Client: The target is a DUF2267 domain-containing protein from Streptomyces.

Target sequence: MITDVRAPLEHQQPYGTAYEQMLEKVRYEGAYPTREKADEAVRLVLSGLGRALTGDERVDLAARLPLEAARVLTAQIPDPQPLTGWAFVKDLAARTGASLATTRWDTGSVFSAVAAWAGPDLITRILHQLPTGYALLFGRAELTPAA

Starting minibinder: GLREVVESMREALARVESAEEAGEVLVRYYKRLRRAFARSTAPDDMRLFAEGYDLEREALERWASQ

Predicted starting complex, target first:
Amino acid sequence: MITDVRAPLEHQQPYGTAYEQMLEKVRYEGAYPTREKADEAVRLVLSGLGRALTGDERVDLAARLPLEAARVLTAQIPDPQPLTGWAFVKDLAARTGASLATTRWDTGSVFSAVAAWAGPDLITRILHQLPTGYALLFGRAELTPAA
Amino acid sequence: GLREVVESMREALARVESAEEAGEVLVRYYKRLRRAFARSTAPDDMRLFAEGYDLEREALERWASQ
């Protein structure tokens, strides 16, 4: 039986309900053909965010995200100089060999889901911590942080 | 369709006069680009989305570095 305890333990463990819901939201937002592709986008983008976000906002975000997403975020070591939002997209594109446009699409798709789980107040705090350029990636119009 | 959204975006960005206005236009048009692309079945529509992204990048270079 496929439910036998002898099934592979590593990459075939079922995801929790909350993470499956997040993947479906990302799959819809990104028009991805499969949840596997949405999962790849989530892991790429959250790895990047985990290299940028620190402090209380990082802790609070990890507490609000589905466990699997929080693990990706918190597995990263934040850079001493976090990237601007534009450089963030360029960095992810360079790591995968994908185009900037594809990477911008992936970032927006994942950040839409992140915003849904984090809630607007936490996203505002995150945008105040991060360098310029992340607001638009999260769908916010303030191109520079408010004073 | 997606081509019409990209051309409308170009025209709207040509008329912005402030960073605040540019930000509002960019958010609005990014949402429209995504909706139009999600409805598309044509393989080359990623190229049209990339044109919209180029407009976004040019606007950010002009307005967000101020």

Consultant: All structures and binding effects here are computed predictions, not experimental findings.

Client: I'm thinking about G23V in the binder's second helix, where the glycine just grazes target A141 and L143. Worth it?

Consultant: Probably not; binding is predicted to fall sharply. The mutant has no reliable bound arrangement. Glycine may permit a close approach that valine's branched side chain obstructs.

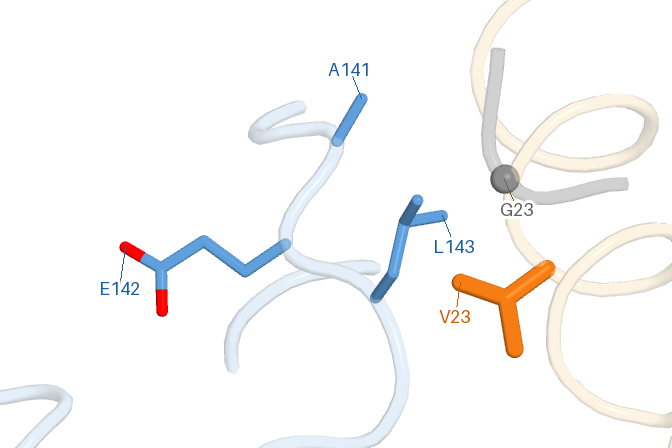
G23V beside target A141, E142 and L143, with the old residue gray, the new one orange and target residues blue. Throughout, dashed lines are the polar contacts of just the one model drawn; the text counts only contacts that most of the models share.

Client: Binder R34, in the same helix, hydrogen-bonds to target S109 and the backbones of E29 and W105, and rests against W105 and S109. How does R34W affect the bound state?

Consultant: It is predicted to be destabilised. Tryptophan still touches target W105 but loses those hydrogen bonds, and binder Y30 loses its bond to target R104. Aromatic bulk apparently cannot replace this polar network.

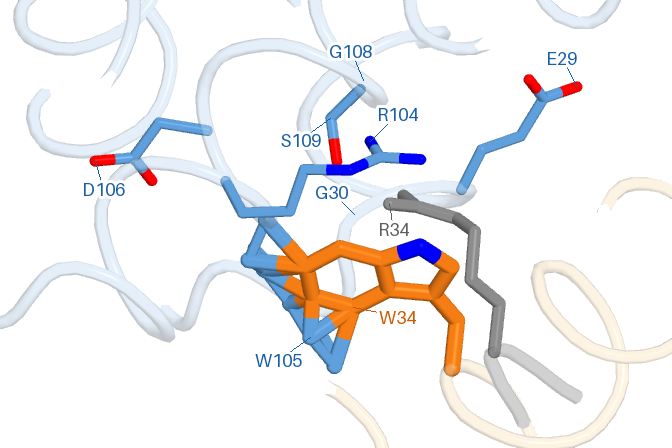
R34W with target E29, R104, W105 and S109.

Client: Binder A19, also in helix 2, brushes target L143. Does A19E weaken or strengthen the grip?

Consultant: Neither; the predicted grip is essentially unchanged, so alanine stays. Glutamate lies against target L143 and hydrogen-bonds to T144, perhaps only repaying the cost of shedding water.

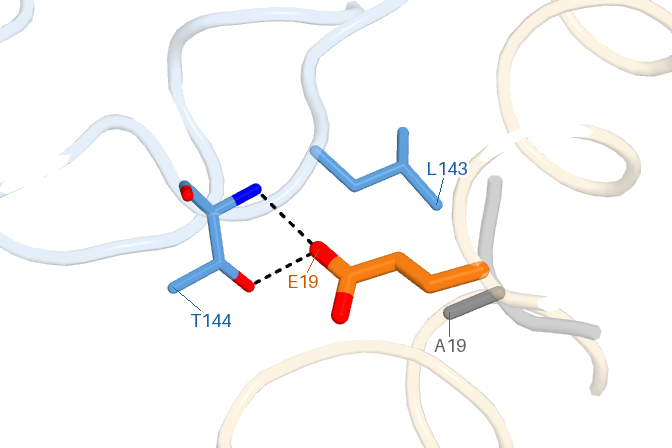
A19E beside target L143 and T144.

Client: Binder A38, further along that helix, has no consistent target contact. Is complex formation favoured or disfavoured by A38I?

Consultant: Strongly favoured in the predictions, and this mutant becomes the parent. Isoleucine reaches target A31 and W105. Burying more nonpolar surface probably outweighs the hydrogen bonds lost from binder Y30 to target R104 and from binder R34 to the target's W105 backbone.

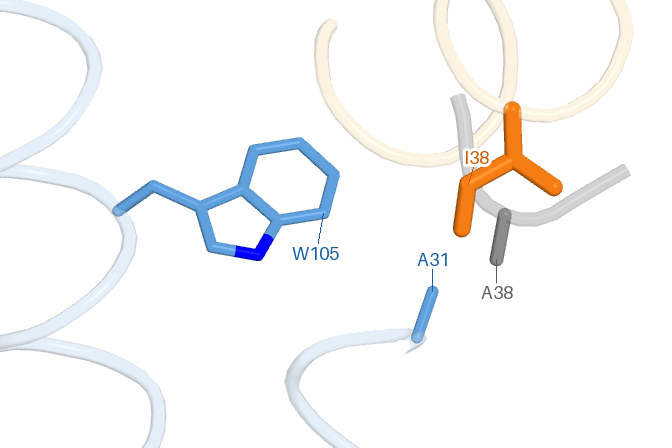
A38I with target A31 and W105.

Client: In this parent, R34 still touches target W105 and hydrogen-bonds to S109 and the E29 backbone. Is R34M worth making?

Consultant: Probably not; binding is expected to fall. Methionine, like tryptophan, retains only the contact with target W105. Both results suggest that arginine's hydrogen-bonding tip matters here.

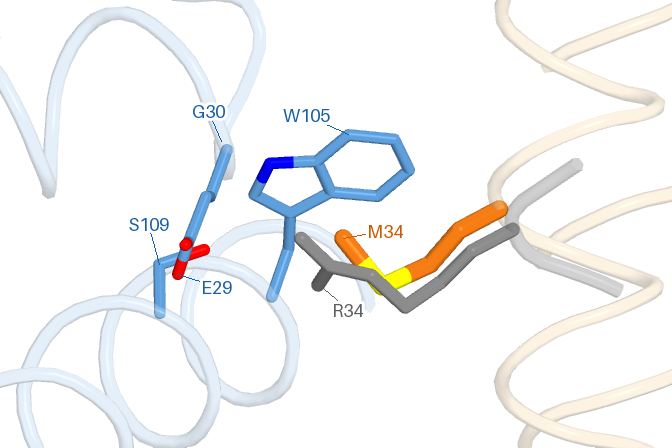
R34M with target E29, W105 and S109.

Client: Binder F49, in helix 3, sits against target A101 and W105. How would you characterise the impact of F49L on the bound state?

Consultant: The modelled bound state is stabilised, so L49 joins I38 in the parent. Leucine keeps target W105 but gives up A101, while binder R34 regains its bond to the target's W105 backbone. A smaller hydrophobic side chain may let this patch settle together better.

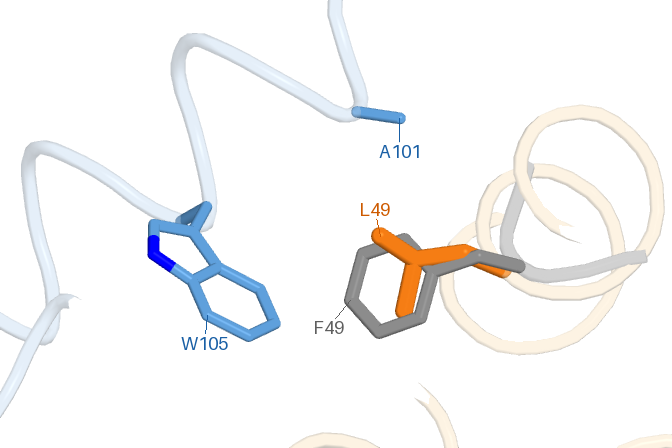
F49L beside target A101 and W105.

Client: One turn along, binder Y53 leans on target A101 and R104. Does Y53R tighten or loosen the grip?

Consultant: It is predicted to loosen it greatly, leaving no dependable placement for the binder. Losing the ring and putting a positive charge near target R104 could both contribute.

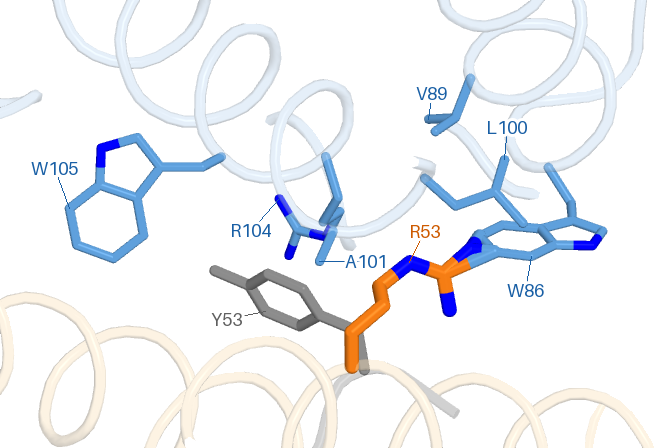
Y53R among target W86, A101, R104 and W105.

Client: Binder E56, in helix 3, forms a salt bridge with target R104 and touches L136. Does E56F favour complex formation?

Consultant: Formation is heavily disfavoured in the predictions, and no convincing complex emerges. Phenylalanine cannot pair with arginine's charge as glutamate does, and its ring may crowd the site.

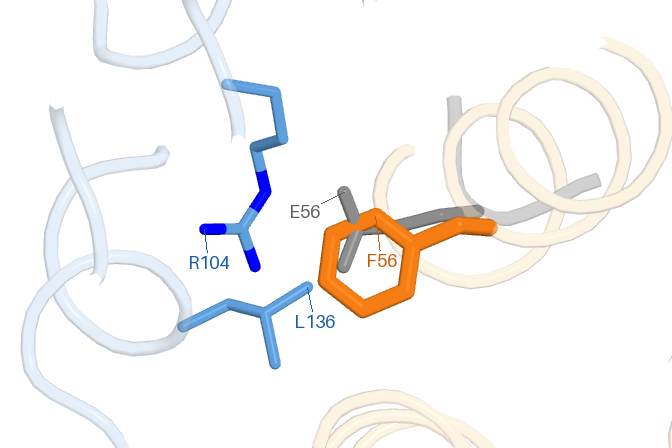
E56F laid onto the parent's pose, beside target R104 and L136.

Client: Back in helix 2, binder Y30 rests on target R104. Is Y30W worth it?

Consultant: Not for binding; no real change is expected, and the parent stays. Tryptophan also rests on target R104, and binder V27 picks up target G139. Either flat ring seems able to lie against the arginine.

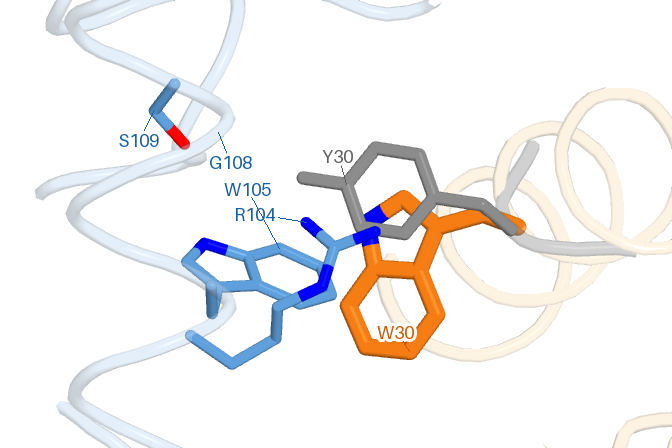
Y30W with target R104, W105, G108 and S109.

Client: Binder A64, near the end of helix 3, skims target T132, L143 and T144. What does A64L do to the bound state?

Consultant: Its computed stability is about the same, so the mutation is not kept. Leucine makes fuller contact with target L143 and T144, but packing on these loop residues may be too peripheral to matter.

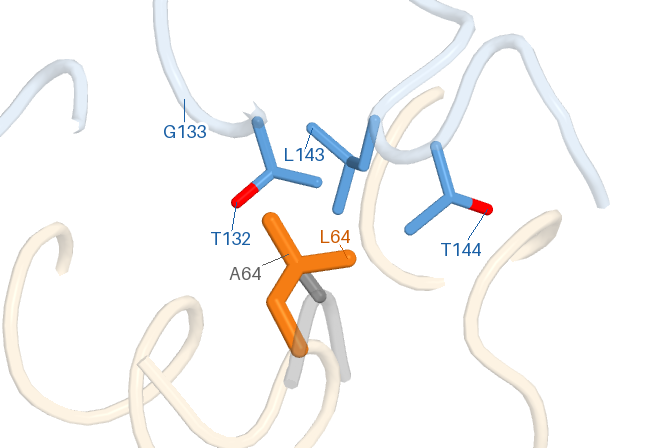
A64L near target T132, L143 and T144.

Client: Y30I replaces the binder ring lying on target R104. Does that weaken or strengthen the grip?

Consultant: It weakens the predicted grip severely, and the binder cannot be placed with confidence. Isoleucine branches close to the backbone and has neither a flat face nor a polar group, so it may be an awkward neighbour for arginine.

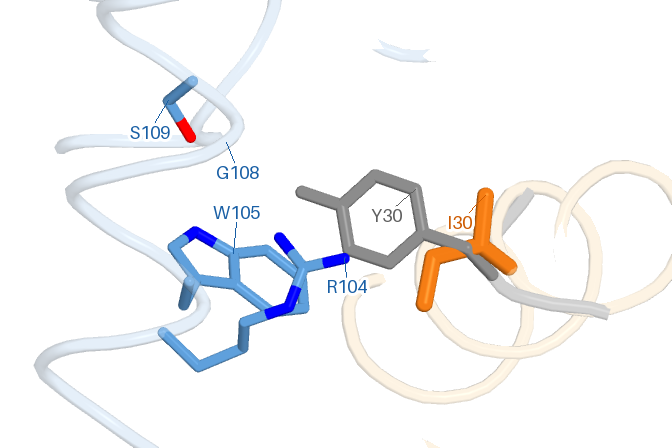
Y30I laid onto the parent's pose, with target R104, W105, G108 and S109.

Client: E56D shortens the binder side chain that pairs with target R104 and touches L136. Is complex formation favoured or disfavoured?

Consultant: Strongly disfavoured, according to the predictions. Aspartate keeps the salt bridge but loses target L136. Charge alone seems insufficient: glutamate's extra methylene may supply both packing and comfortable spacing.

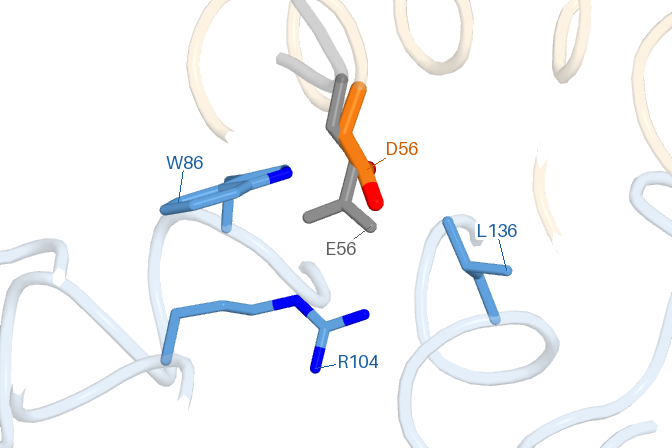
E56D with target W86, R104 and L136.

Client: Binder E24, in helix 2, makes only glancing contact with target A141. Is E24L worthwhile?

Consultant: Not for binding; little change is expected, so glutamate stays. Leucine settles against target A141, but alanine probably offers too little surface to make a difference.

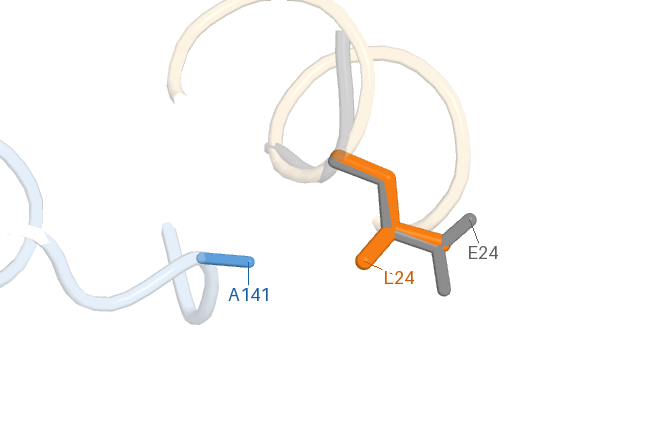
E24L beside target A141.

Client: Given binder E56's salt bridge to target R104 and contact with L136, how does E56M affect the bound state?

Consultant: It is predicted to be destabilised. Methionine keeps target L136 but loses the salt bridge, and other contacts shift, including binder Y30 leaving target R104 and binder I38 leaving target A31. The penalty is milder than with aspartate or phenylalanine, suggesting that length and flexibility matter alongside charge.

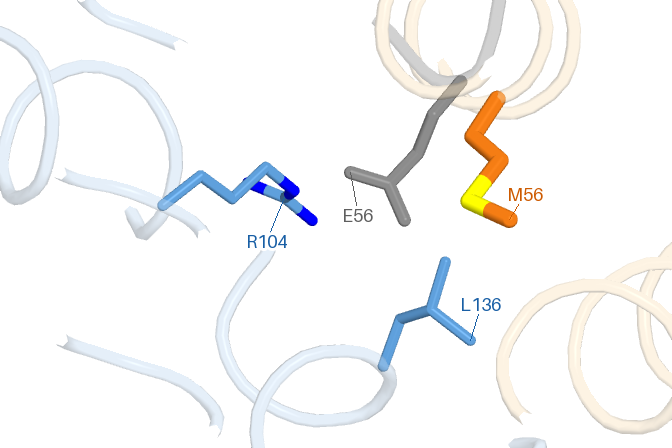
E56M with target R104 and L136.

Client: Binder A50, in helix 3, only just reaches target A101. Does A50F strengthen or weaken the grip?

Consultant: It weakens the modelled grip greatly, although phenylalanine now presses against target A101. That contact doesn't explain the loss; there may simply be too little room for a ring.

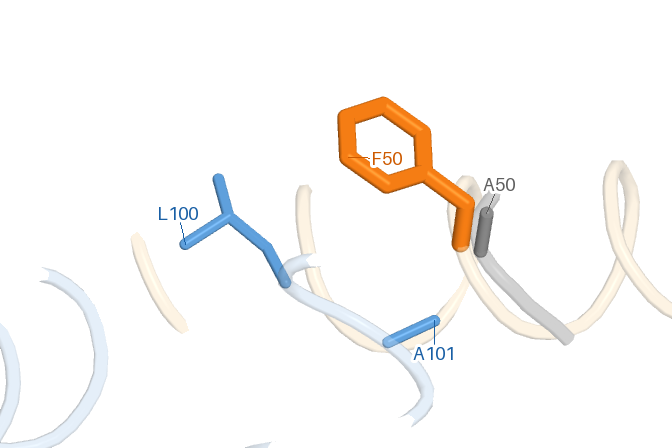
A50F beside target L100 and A101.

Client: Binder A64 lightly touches target T132, L143 and T144. Does A64S favour or disfavour complex formation?

Consultant: Neither; predicted formation is essentially unaffected, and alanine remains. Serine brushes target L143 and T144. With leucine also neutral, this position appears tolerant.

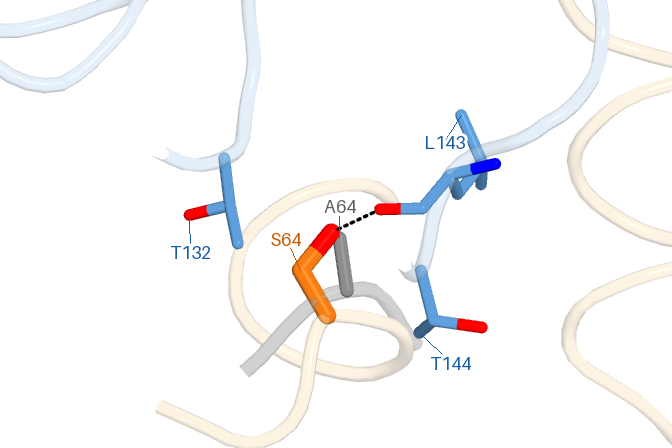
A64S near target T132, L143 and T144.

Client: I'm thinking about Y30N, where the binder's tyrosine lies against target R104. Worth it?

Consultant: Probably, yes. A gain in binding is predicted, and this mutant becomes the parent. Asparagine hydrogen-bonds to target R104, and binder Y53 gains contact with target W105. The arginine seems to accept an aromatic face but prefer a small polar partner, while isoleucine offers neither.

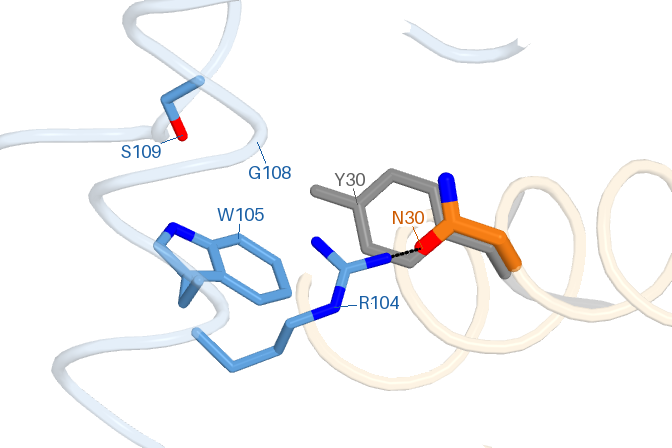
Y30N with target R104, W105, G108 and S109.

Client: Which design ranks highest overall?

Consultant: The one combining A38I, F49L and Y30N, which is predicted to bind far better than the start and has a confidently modelled interface.

Its sequence is: GLREVVESMREALARVESAEEAGEVLVRYNKRLRRAFIRSTAPDDMRLLAEGYDLEREALERWASQ

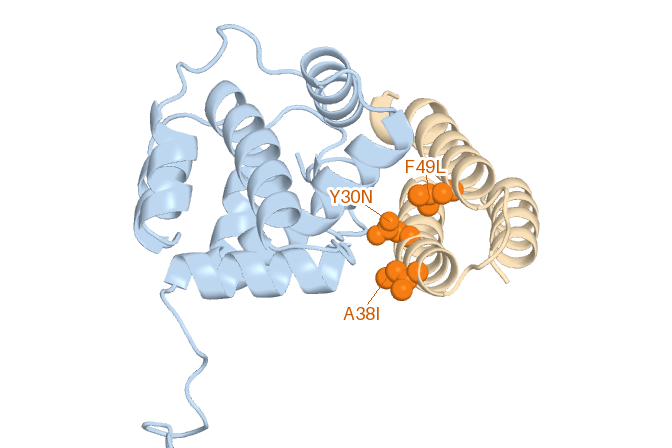
The whole final complex, with the target pale blue, the binder pale orange and the Y30N, A38I and F49L side chains as orange spheres.

Client: What does this target want from a binder?

Consultant: The predictions favour an interface built around target R104 and W105. For target R104, they prefer glutamate at binder position 56, which supplies a salt bridge while reaching target L136, a hydrogen-bonding asparagine at 30, and tyrosine's ring at 53. Around target W105, they favour isoleucine at binder position 38 and leucine at 49, with arginine at 34 bonding to target S109 and the backbones of E29 and W105.

Binder L26, V27, F37, R57 and L60 add further packing, though no mutant tests them. Extra contacts from binder positions 19, 24 and 64 to the target's loop around A141 to T144 bring no predicted gain.

The predictions argue against bulk at binder G23 and A50, arginine at 53, isoleucine at 30 and hydrophobic replacements for R34. They also disfavour giving up either the length or the charge of binder E56.